Substitutions in a minibinder against a globin domain-containing protein

The target is a globin domain-containing protein from Rhabditomorpha.

Target sequence: MSDDENEENFTQKVIDETCRLSEKQRDIIRRTFANMEKDGVKNGLKIFVRLFSEYPRYKLIWPQFRAIPDSSLMNAIELRRHASVYLKGLGKIIESMRNEEELGKQLARIAQAHIKWNVQRNHVIHMIEPVLEVVKETNGYQLDEETRVAWSVLYQVIANLIEVFRNRALHDH

Starting binder: KKKSKIKKEDASPRNKIILDKIDILDDILIDSYLKTQFPEEDSPKAKKGKKINDAAFALKEFLEEQLE

Predicted structure:
């Protein structure tokens, strides 16, 4: 199989996944994420604290979090930096959904990190509910069904695309 | 209560310059942070990434304090 055929197949997979989001869904995500980003460090922290409350073993993925008591997580500089990077990375993905080249750059570096952390697809999917709770909190304590579906589709797309880039990275070795 | 978020479209010319620098720093923060996440503690790449990340984080916080 030639490198050109692999690149065209890869590009088509990216296009197919991003097309699963309708224009209305993209608008909902941009508007609701903008409110979240007004205090991105705090809101990113809330996402991870909720994730670790639901899945305590996920804290063990990152060595720098293992020794931090759950009661101290909201004040931990290490988690603050991770959460800030997470939310900024999510924002860059949302902004790049129609820019295949830029989206590819964002996903490639995330896939490399997930390989190193041994973060799997189901870990990404398990972020959906913590993120939705923070979306609700930052958007008037209301979460209608259209917003829930839009964010769920977004995370399915992100999870699938990270796997596409993971497989590409592992294949090249 | 601090105003931590100013919309770029409504920002003064001074604040627009500061916000542009913050945008550049956000990309640097992501890249440098991810470099610190490799497992070997003595890795030159991870040590360099940590130095860049700490410096970029401090500069971003300082720039945010300069917004009017």
């Amino acid at each position: 199989m030639s490198d050109d055929e692999n690149e065209e197949n890869f590009t088509q997979k990216v296009i197919d996944e991003t097309c699963r989001l309708s224009e209305k869904q993209r608008d909902i995500i941009r508007r609701t994420f903008a409110n979240m980003e007004k205090d991105g460090v705090k809101n990113g922290l809330k996402i991870f604290v909720r994730l670790f409350s639901e899945y305590p073993r996920y804290k063990l993925i990152w060595p720098q979090f293992r020794a931090i008591p759950d009661s101290s997580l909201m004040n931990a500089i290490e988690l603050r930096r991770h959460a800030s990077v997470y939310l900024k990375g999510l924002g860059k993905i949302i902004e790049s959904m129609r820019n295949e080249e830029e989206l590819g750059k964002q996903l490639a570096r995330i896939a490399q990190a997930h390989i190193k952390w041994n973060v799997q697809r189901n870990h990404v999917i398990h972020m959906i509910e913590p993120v939705l709770e923070v979306v609700k909190e930052t958007n008037g304590y209301q979460l209608d069904e259209e917003t829930r579906v839009a964010w769920s589709v977004l995370y399915q797309v992100i999870a699938n695309l990270i796997e596409v880039f993971r497989n590409r990275a592992l294949h090249d070795h | 209560k601090k105003k931590s978020k100013i919309k770029k479209e409504d920002a003064s010319p001074r604040n627009k310059i500061i916000l542009d620098k913050i945008d550049i720093l956000d990309d640097i923060l992501i890249d440098s942070y991810l470099k610190t996440q490799f497992p070997e503690e003595d890795s030159p790449k991870a040590k360099k990434g940590k130095k860049i990340n700490d410096a970029a984080f401090a500069l971003k916080e300082f720039l945010e304090e300069q917004l009017e």

No affinity measurements support what follows; the structures and outcomes are all computed predictions.

1. If the binder carried p.Leu29Tyr/p.Gln37Glu/p.Asn53Gln, would its binding get stronger? No, it is predicted to weaken greatly. In the starting binder, Leu29 grazes target Val85, Gln37 hydrogen-bonds to target Gln64 and rests against Trp117, and Asn53 hydrogen-bonds to target Arg81. The mutant adds bulk, a negative charge and a longer amide at once. It cannot be placed reliably on the target, and no single substitution can be blamed.

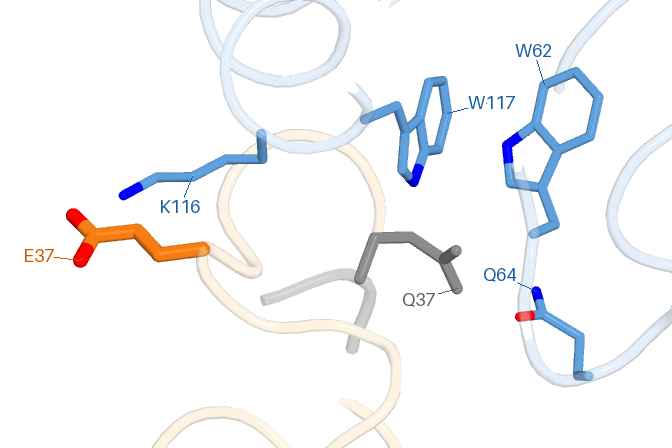
Binder p.Gln37Glu is overlaid on the earlier pose near target Gln64 and Trp117, with the old side chain gray, the new one orange and target residues blue. Only one of the repeated predictions is pictured each time, with dashes for its possible hydrogen bonds; the description keeps to bonds found in a majority of the models.

2. Suppose someone swapped in p.Tyr33Phe. Would that be an upgrade for binding? No, a predicted downgrade. Tyr33, on the binder's first helix, lies against target Arg81, His82 and Val85 and hydrogen-bonds to Gln64 and His82. Phenylalanine keeps the ring but lacks the hydroxyl. The mutant's placement is uncertain, which suggests that the hydroxyl helps seat this design.

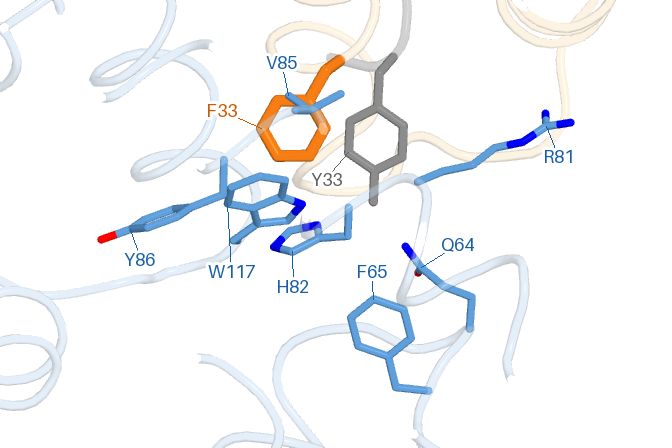
Binder p.Tyr33Phe is overlaid on the earlier pose near target Gln64, Arg81, His82 and Val85.

3. What is the expected effect of p.Phe38Leu on binding? It is expected to diminish binding. Phe38, in the loop between the binder's helices, leans on target Lys116. Leucine is also hydrophobic, but smaller and without a flat face. The ring may therefore matter, although there is no dependable model of the new contacts.

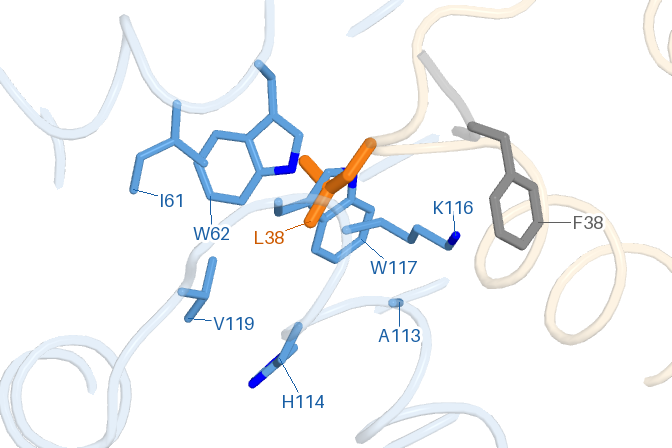
Binder p.Phe38Leu is overlaid on the earlier pose near target Ile61, Trp62, Lys116 and Trp117.

4. What is the net effect when the best design so far is altered by p.Asp27Gln? A large net loss in predicted binding. Asp27, on the binder's first helix, forms salt bridges with target Lys92 and Arg109. Neutral glutamine can hydrogen-bond but cannot offset their positive charges, a likely reason why the mutant finds no settled position.

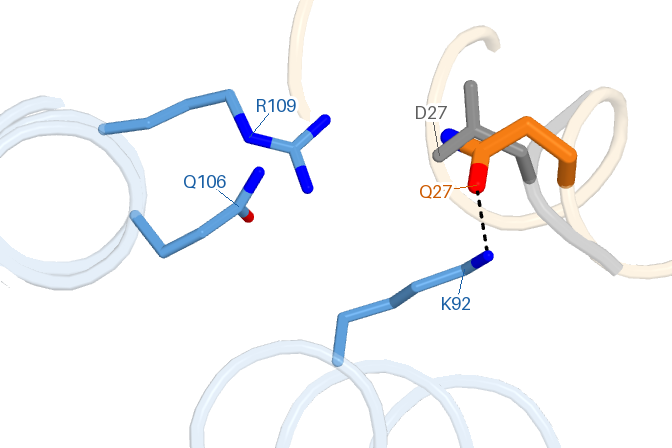
Binder p.Asp27Gln is shown with target Lys92, Gln106 and Arg109.

5. Does p.Ile30Gln bring about stronger binding than that of the best design so far? No, predicted binding weakens. Ile30, on the binder's first helix, nestles among target Val85, Lys88, Lys92 and Arg109. Lysine and arginine have long hydrocarbon stems beneath their charged tips, and these probably suit isoleucine better than a polar amide. How the mutant would dock is unclear.

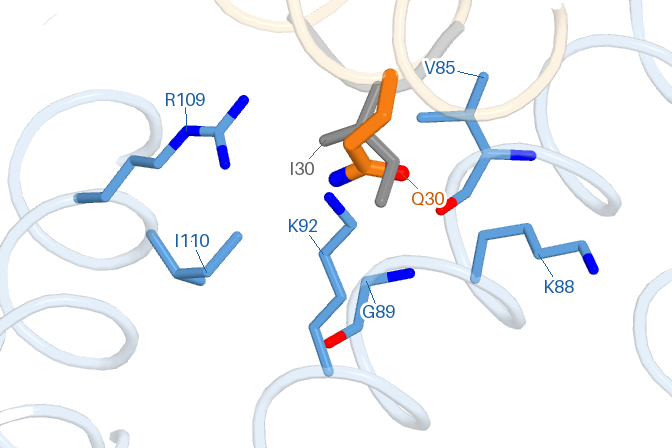
Binder p.Ile30Gln is shown with target Val85, Lys88, Lys92 and Arg109.

6. What would you expect if p.Leu34Gln/p.Phe38Leu were applied to the binder? Expect much weaker binding. Leu34, on the binder's first helix, touches target Arg109, Ala113 and Trp117, while binder Phe38 meets target Lys116. No trustworthy complex emerges for the mutant. Since p.Phe38Leu alone costs less, making position 34 polar probably adds a penalty by removing hydrophobic packing.

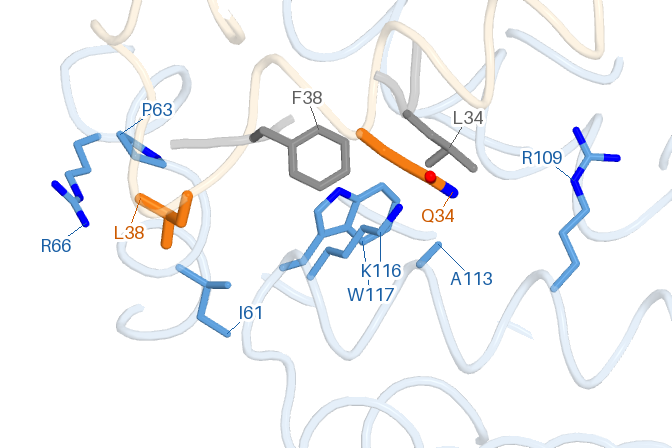
Binder p.Leu34Gln/p.Phe38Leu is shown with target Arg109, Ala113, Lys116 and Trp117.

7. If the binder carried p.Phe57Asp, would its binding get stronger? No, it is predicted to weaken sharply. Phe57, on the binder's second helix, lies against target Arg81. Aspartate could in principle pair with that arginine, but the mutant has no well-defined placement. A short carboxylate apparently cannot replace the ring's broad packing surface.

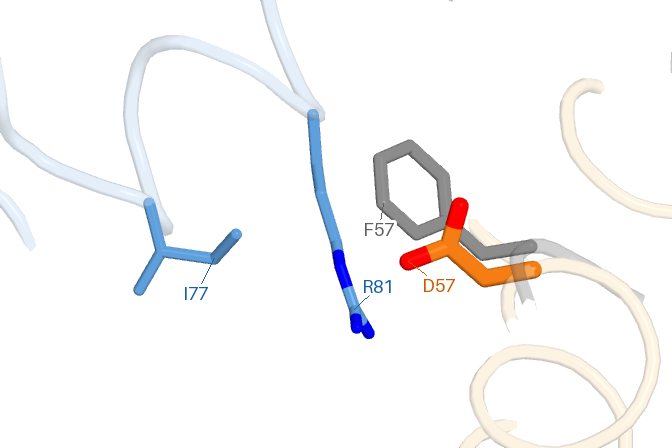
Binder p.Phe57Asp is overlaid on the earlier pose near target Ile77 and Arg81.

8. Suppose someone swapped in p.Ile30Val/p.Tyr33Phe/p.Leu34Tyr. Would that be an upgrade? No, a downgrade in predicted binding. The binder shifts on the target. Its Val30 keeps target Lys88 and Lys92 and adds Gly89, but loses Val85 and Arg109. Its Phe33 retains only the packing against target His82 and Val85. Its Tyr34 lies against target Ile110 and Ala113, with a backbone hydrogen bond to Trp117. Elsewhere, binder Phe38 moves from target Lys116 to Trp117, binder Phe57 reaches target Val85, and target Arg81 trades a hydrogen bond with binder Asn53 for a salt bridge with binder Glu61. The gains seem not to repay the losses along the first helix.

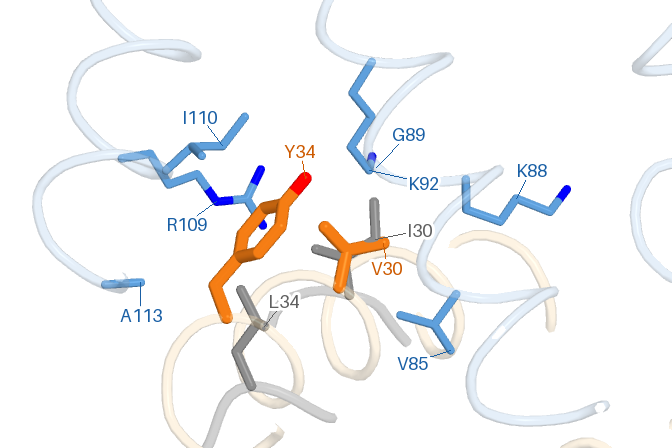
Binder p.Ile30Val/p.Leu34Tyr is shown with target Lys88, Gly89, Lys92, Ile110 and Ala113.

9. What is the expected effect of p.Lys60Ile on binding? It is expected to enhance binding, and this mutant replaces the start as the best design so far. Lys60, on the binder's second helix, holds a positive charge near target Lys88. Isoleucine only brushes that residue, so relief of repulsion is the likely benefit. Binder Leu29 also settles against target Val85 and Lys88, and binder Phe38 against target Trp117. Meanwhile, binder Ile30 loses target Val85 and Lys92, and binder Asn53 loses its hydrogen bond to target Arg81.

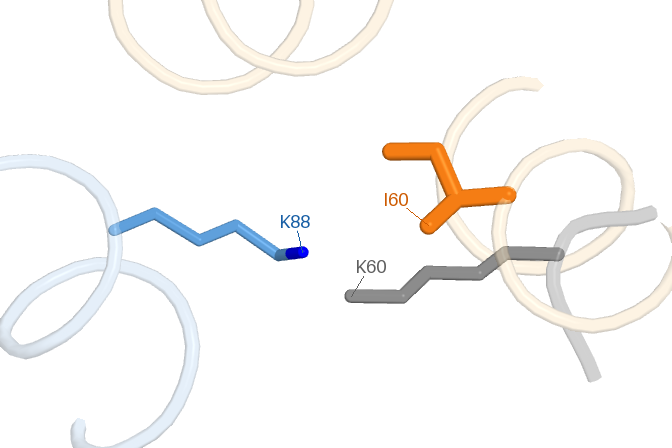
Binder p.Lys60Ile is shown with target Lys88.

10. What is the net effect of adding p.Phe38Pro/p.Asp54Asn to the design carrying Ile60? A net loss in predicted binding. Binder Phe38 now touches target Pro63, Lys116 and Trp117, whereas proline touches Ile61 and Trp117. On the binder's second helix, Asn54 reduces a salt bridge with target Arg81 to a hydrogen bond. Binder Leu34 gains a backbone hydrogen bond to target Trp117 and binder Pro39 meets target Gln64, but binder Leu29 leaves target Val85 and binder Tyr33 loses its bond to target His82. The missing ring, the missing charge or both could be responsible.

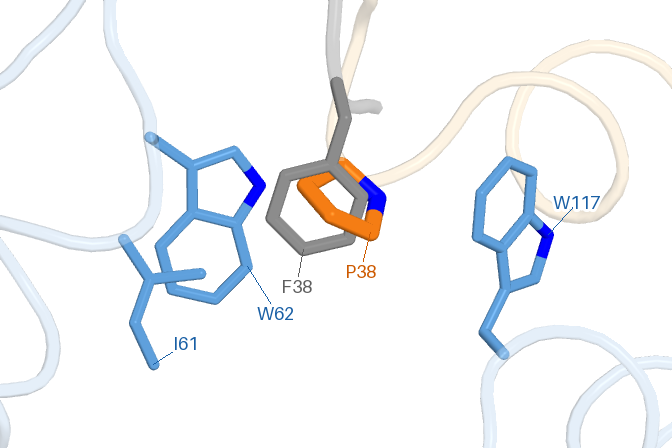
Binder p.Phe38Pro is shown near target Ile61, Trp62 and Trp117, with the old binder overlaid on the new pose.

11. Does p.Asp26Glu/p.Tyr33Phe/p.Asp54Trp bring about stronger binding? No, predicted binding weakens greatly. Asp26, on the binder's first helix, lies against target Lys88 and forms a salt bridge with it. Binder Tyr33 hydrogen-bonds to target His82, and binder Asp54 pairs with target Arg81. The mutant lengthens one acid, drops the hydroxyl and replaces the other acid with a bulky ring. Its docking is unresolved, and these effects cannot be separated.

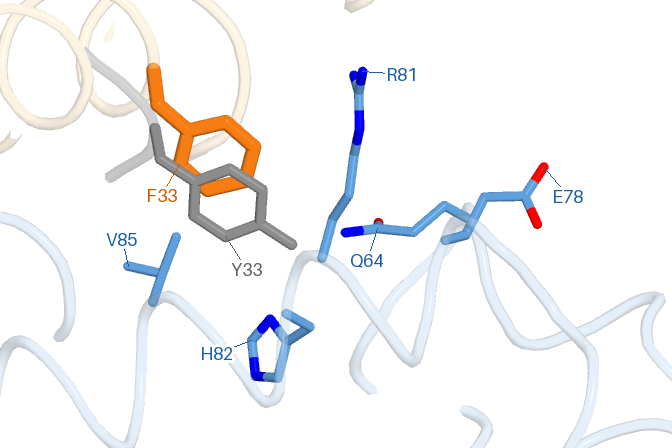
Binder p.Tyr33Phe is overlaid on the earlier pose near target Arg81, His82 and Val85.

12. What would you expect if p.Pro39Leu/p.Glu40Asp were applied to the binder? Expect stronger binding; both substitutions are carried forward. Neither original loop residue has a lasting contact with the target. Binder Leu39 now rests on target Trp117, which binder Leu34 and Gln37 give up, while Asp40 still has no steady partner. Binder Gln37 gains packing with target Trp62, binder Ile30 regains target Lys92, and binder Tyr33 hydrogen-bonds to target Gln64. Leucine covering the tryptophan is a plausible cause, but neither substitution is tested alone.

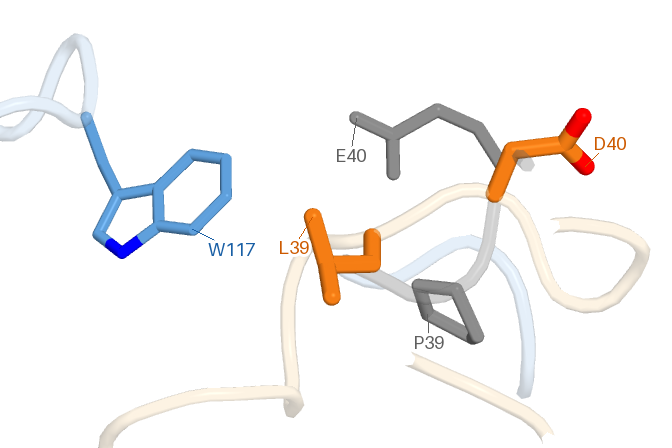
Binder p.Pro39Leu/p.Glu40Asp is shown near target Trp117, with the old binder overlaid on the new pose.

13. If the binder also carried p.Ser4Lys/p.Lys5His/p.Glu41Ile, would its binding get stronger? Yes, it is predicted to get stronger, and all three substitutions are kept. In the binder's opening loop, position 4 has no stable target contact before or after. Lys5 only skims target Glu37 and Lys38, whereas His5 sits against Lys38. In the connecting loop, Glu41 touches target Gln64, and Ile41 covers Pro63 as well. Binder Asp27 gains a backbone hydrogen bond to target Arg109, although binder Tyr33 loses its bonds to target Gln64 and His82. Added packing in either loop may explain the gain.

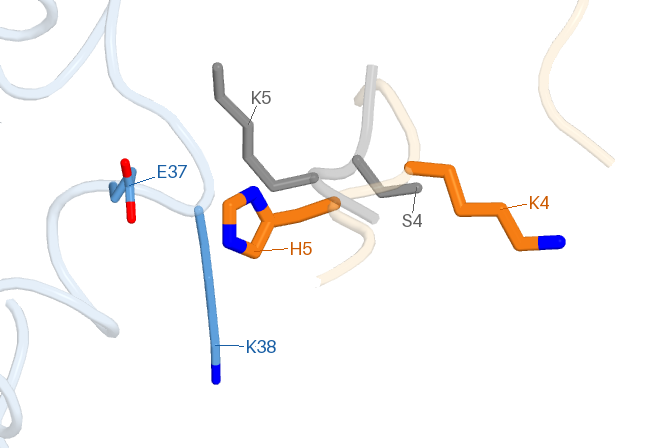
Binder p.Ser4Lys/p.Lys5His is shown with target Glu37 and Lys38.

14. Suppose someone swapped in p.Phe57Tyr. Would that be an upgrade for binding? No, a steep predicted downgrade. In the best design so far, binder Phe57 contacts target Arg81 and Val85. Tyrosine stays against Arg81 and hydrogen-bonds to its backbone, but loses Val85. Accommodating the hydroxyl may draw the ring away from the valine, though the contacts hardly explain so large a loss.

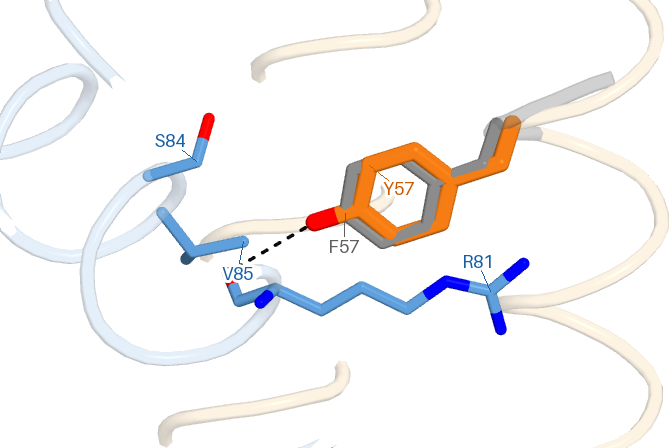
Binder p.Phe57Tyr is shown with target Arg81, Ser84 and Val85.

15. What is the expected effect of p.Lys2Phe/p.Ile30Asp on binding? It is expected to diminish binding greatly. Lys2, in the binder's opening loop, has no regular target partner, while Ile30 fits among target Lys88, Gly89, Lys92 and Arg109. The mutant yields no reliable complex. Given the result for p.Ile30Gln, position 30 probably needs a hydrophobic side chain despite the surrounding positive charges, although Phe2 may contribute to the loss.

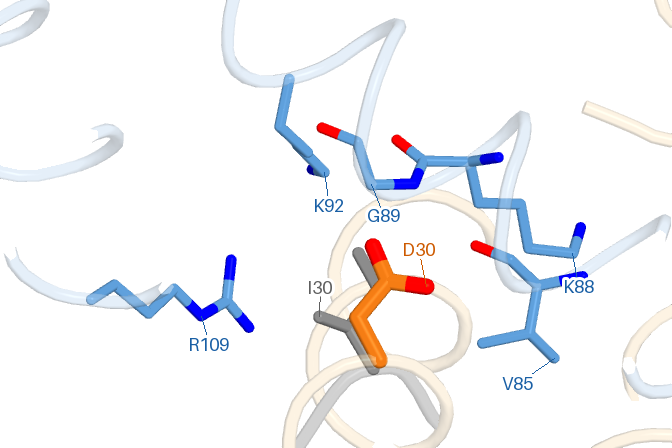
Binder p.Ile30Asp is overlaid on the earlier pose near target Lys88, Gly89, Lys92 and Arg109.

16. What is the net effect when the best design so far is altered by p.Phe57Gln? A net loss in predicted binding. Binder Phe57 spans target Arg81 and Val85, whereas glutamine makes only glancing contact with Arg81. Together with the aspartate and tyrosine mutants, this suggests that the site prefers a wholly nonpolar side chain.

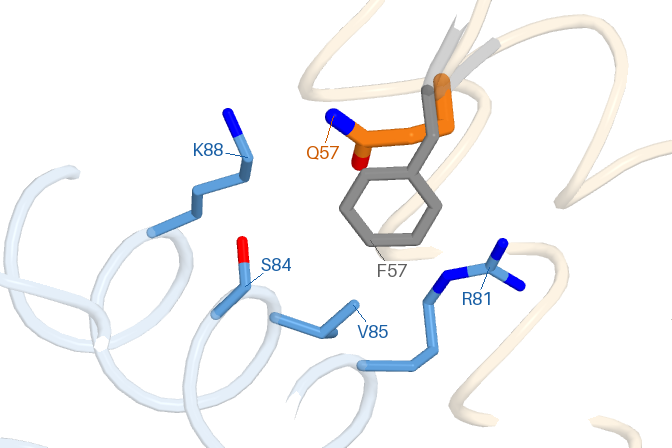
Binder p.Phe57Gln is shown with target Arg81, Ser84, Val85 and Lys88.

The best design overall is mutant 13, which carries p.Ser4Lys/p.Lys5His/p.Pro39Leu/p.Glu40Asp/p.Glu41Ile/p.Lys60Ile. It ranks far above the start in predicted binding, and its interface is modelled with confidence.

Final binder: KKKKHIKKEDASPRNKIILDKIDILDDILIDSYLKTQFLDIDSPKAKKGKKINDAAFALIEFLEEQLE

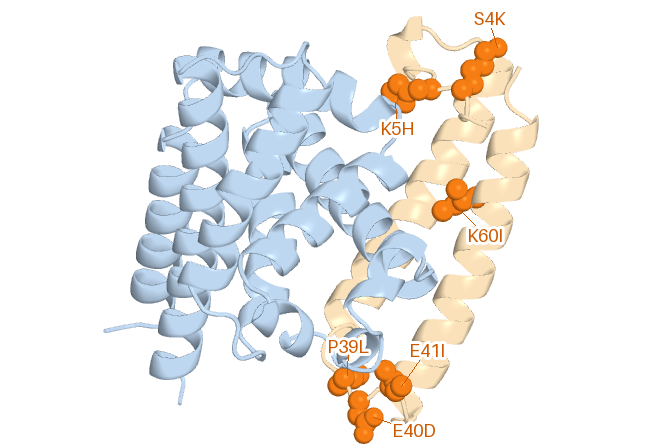
The final complex is shown with the target pale blue, the binder pale orange and side chains that differ from the start as orange spheres.

Against this target, the predictions favor a binder that meets basic residues with both acids and hydrophobic packing. Binder Asp26 pairs with target Lys88, Asp27 with target Lys92 and Arg109, Asp31 with target Arg109, and Asp54 with target Arg81. Beside these salt bridges, binder Leu29, Ile30, Leu34 and Phe57 supply nonpolar surface. Tyrosine is favored over phenylalanine at binder position 33, although hydrogen bonding may not be the whole reason, since the final design lacks those bonds.

In the binder's connecting loop, the favored design has Gln37 hydrogen-bonding to target Trp62, and an aromatic Phe38 against target Ile61, Trp62, Trp117 and Val119. Binder Leu39, Ile41 and His5 extend the packing to target Trp117, Pro63 and Lys38, respectively, though each arrives with other substitutions. The predictions argue against neutralizing binder Asp27, making positions 30 or 57 (and probably 34) more polar, removing the ring at 38, or leaving a positive charge at 60 beside target Lys88.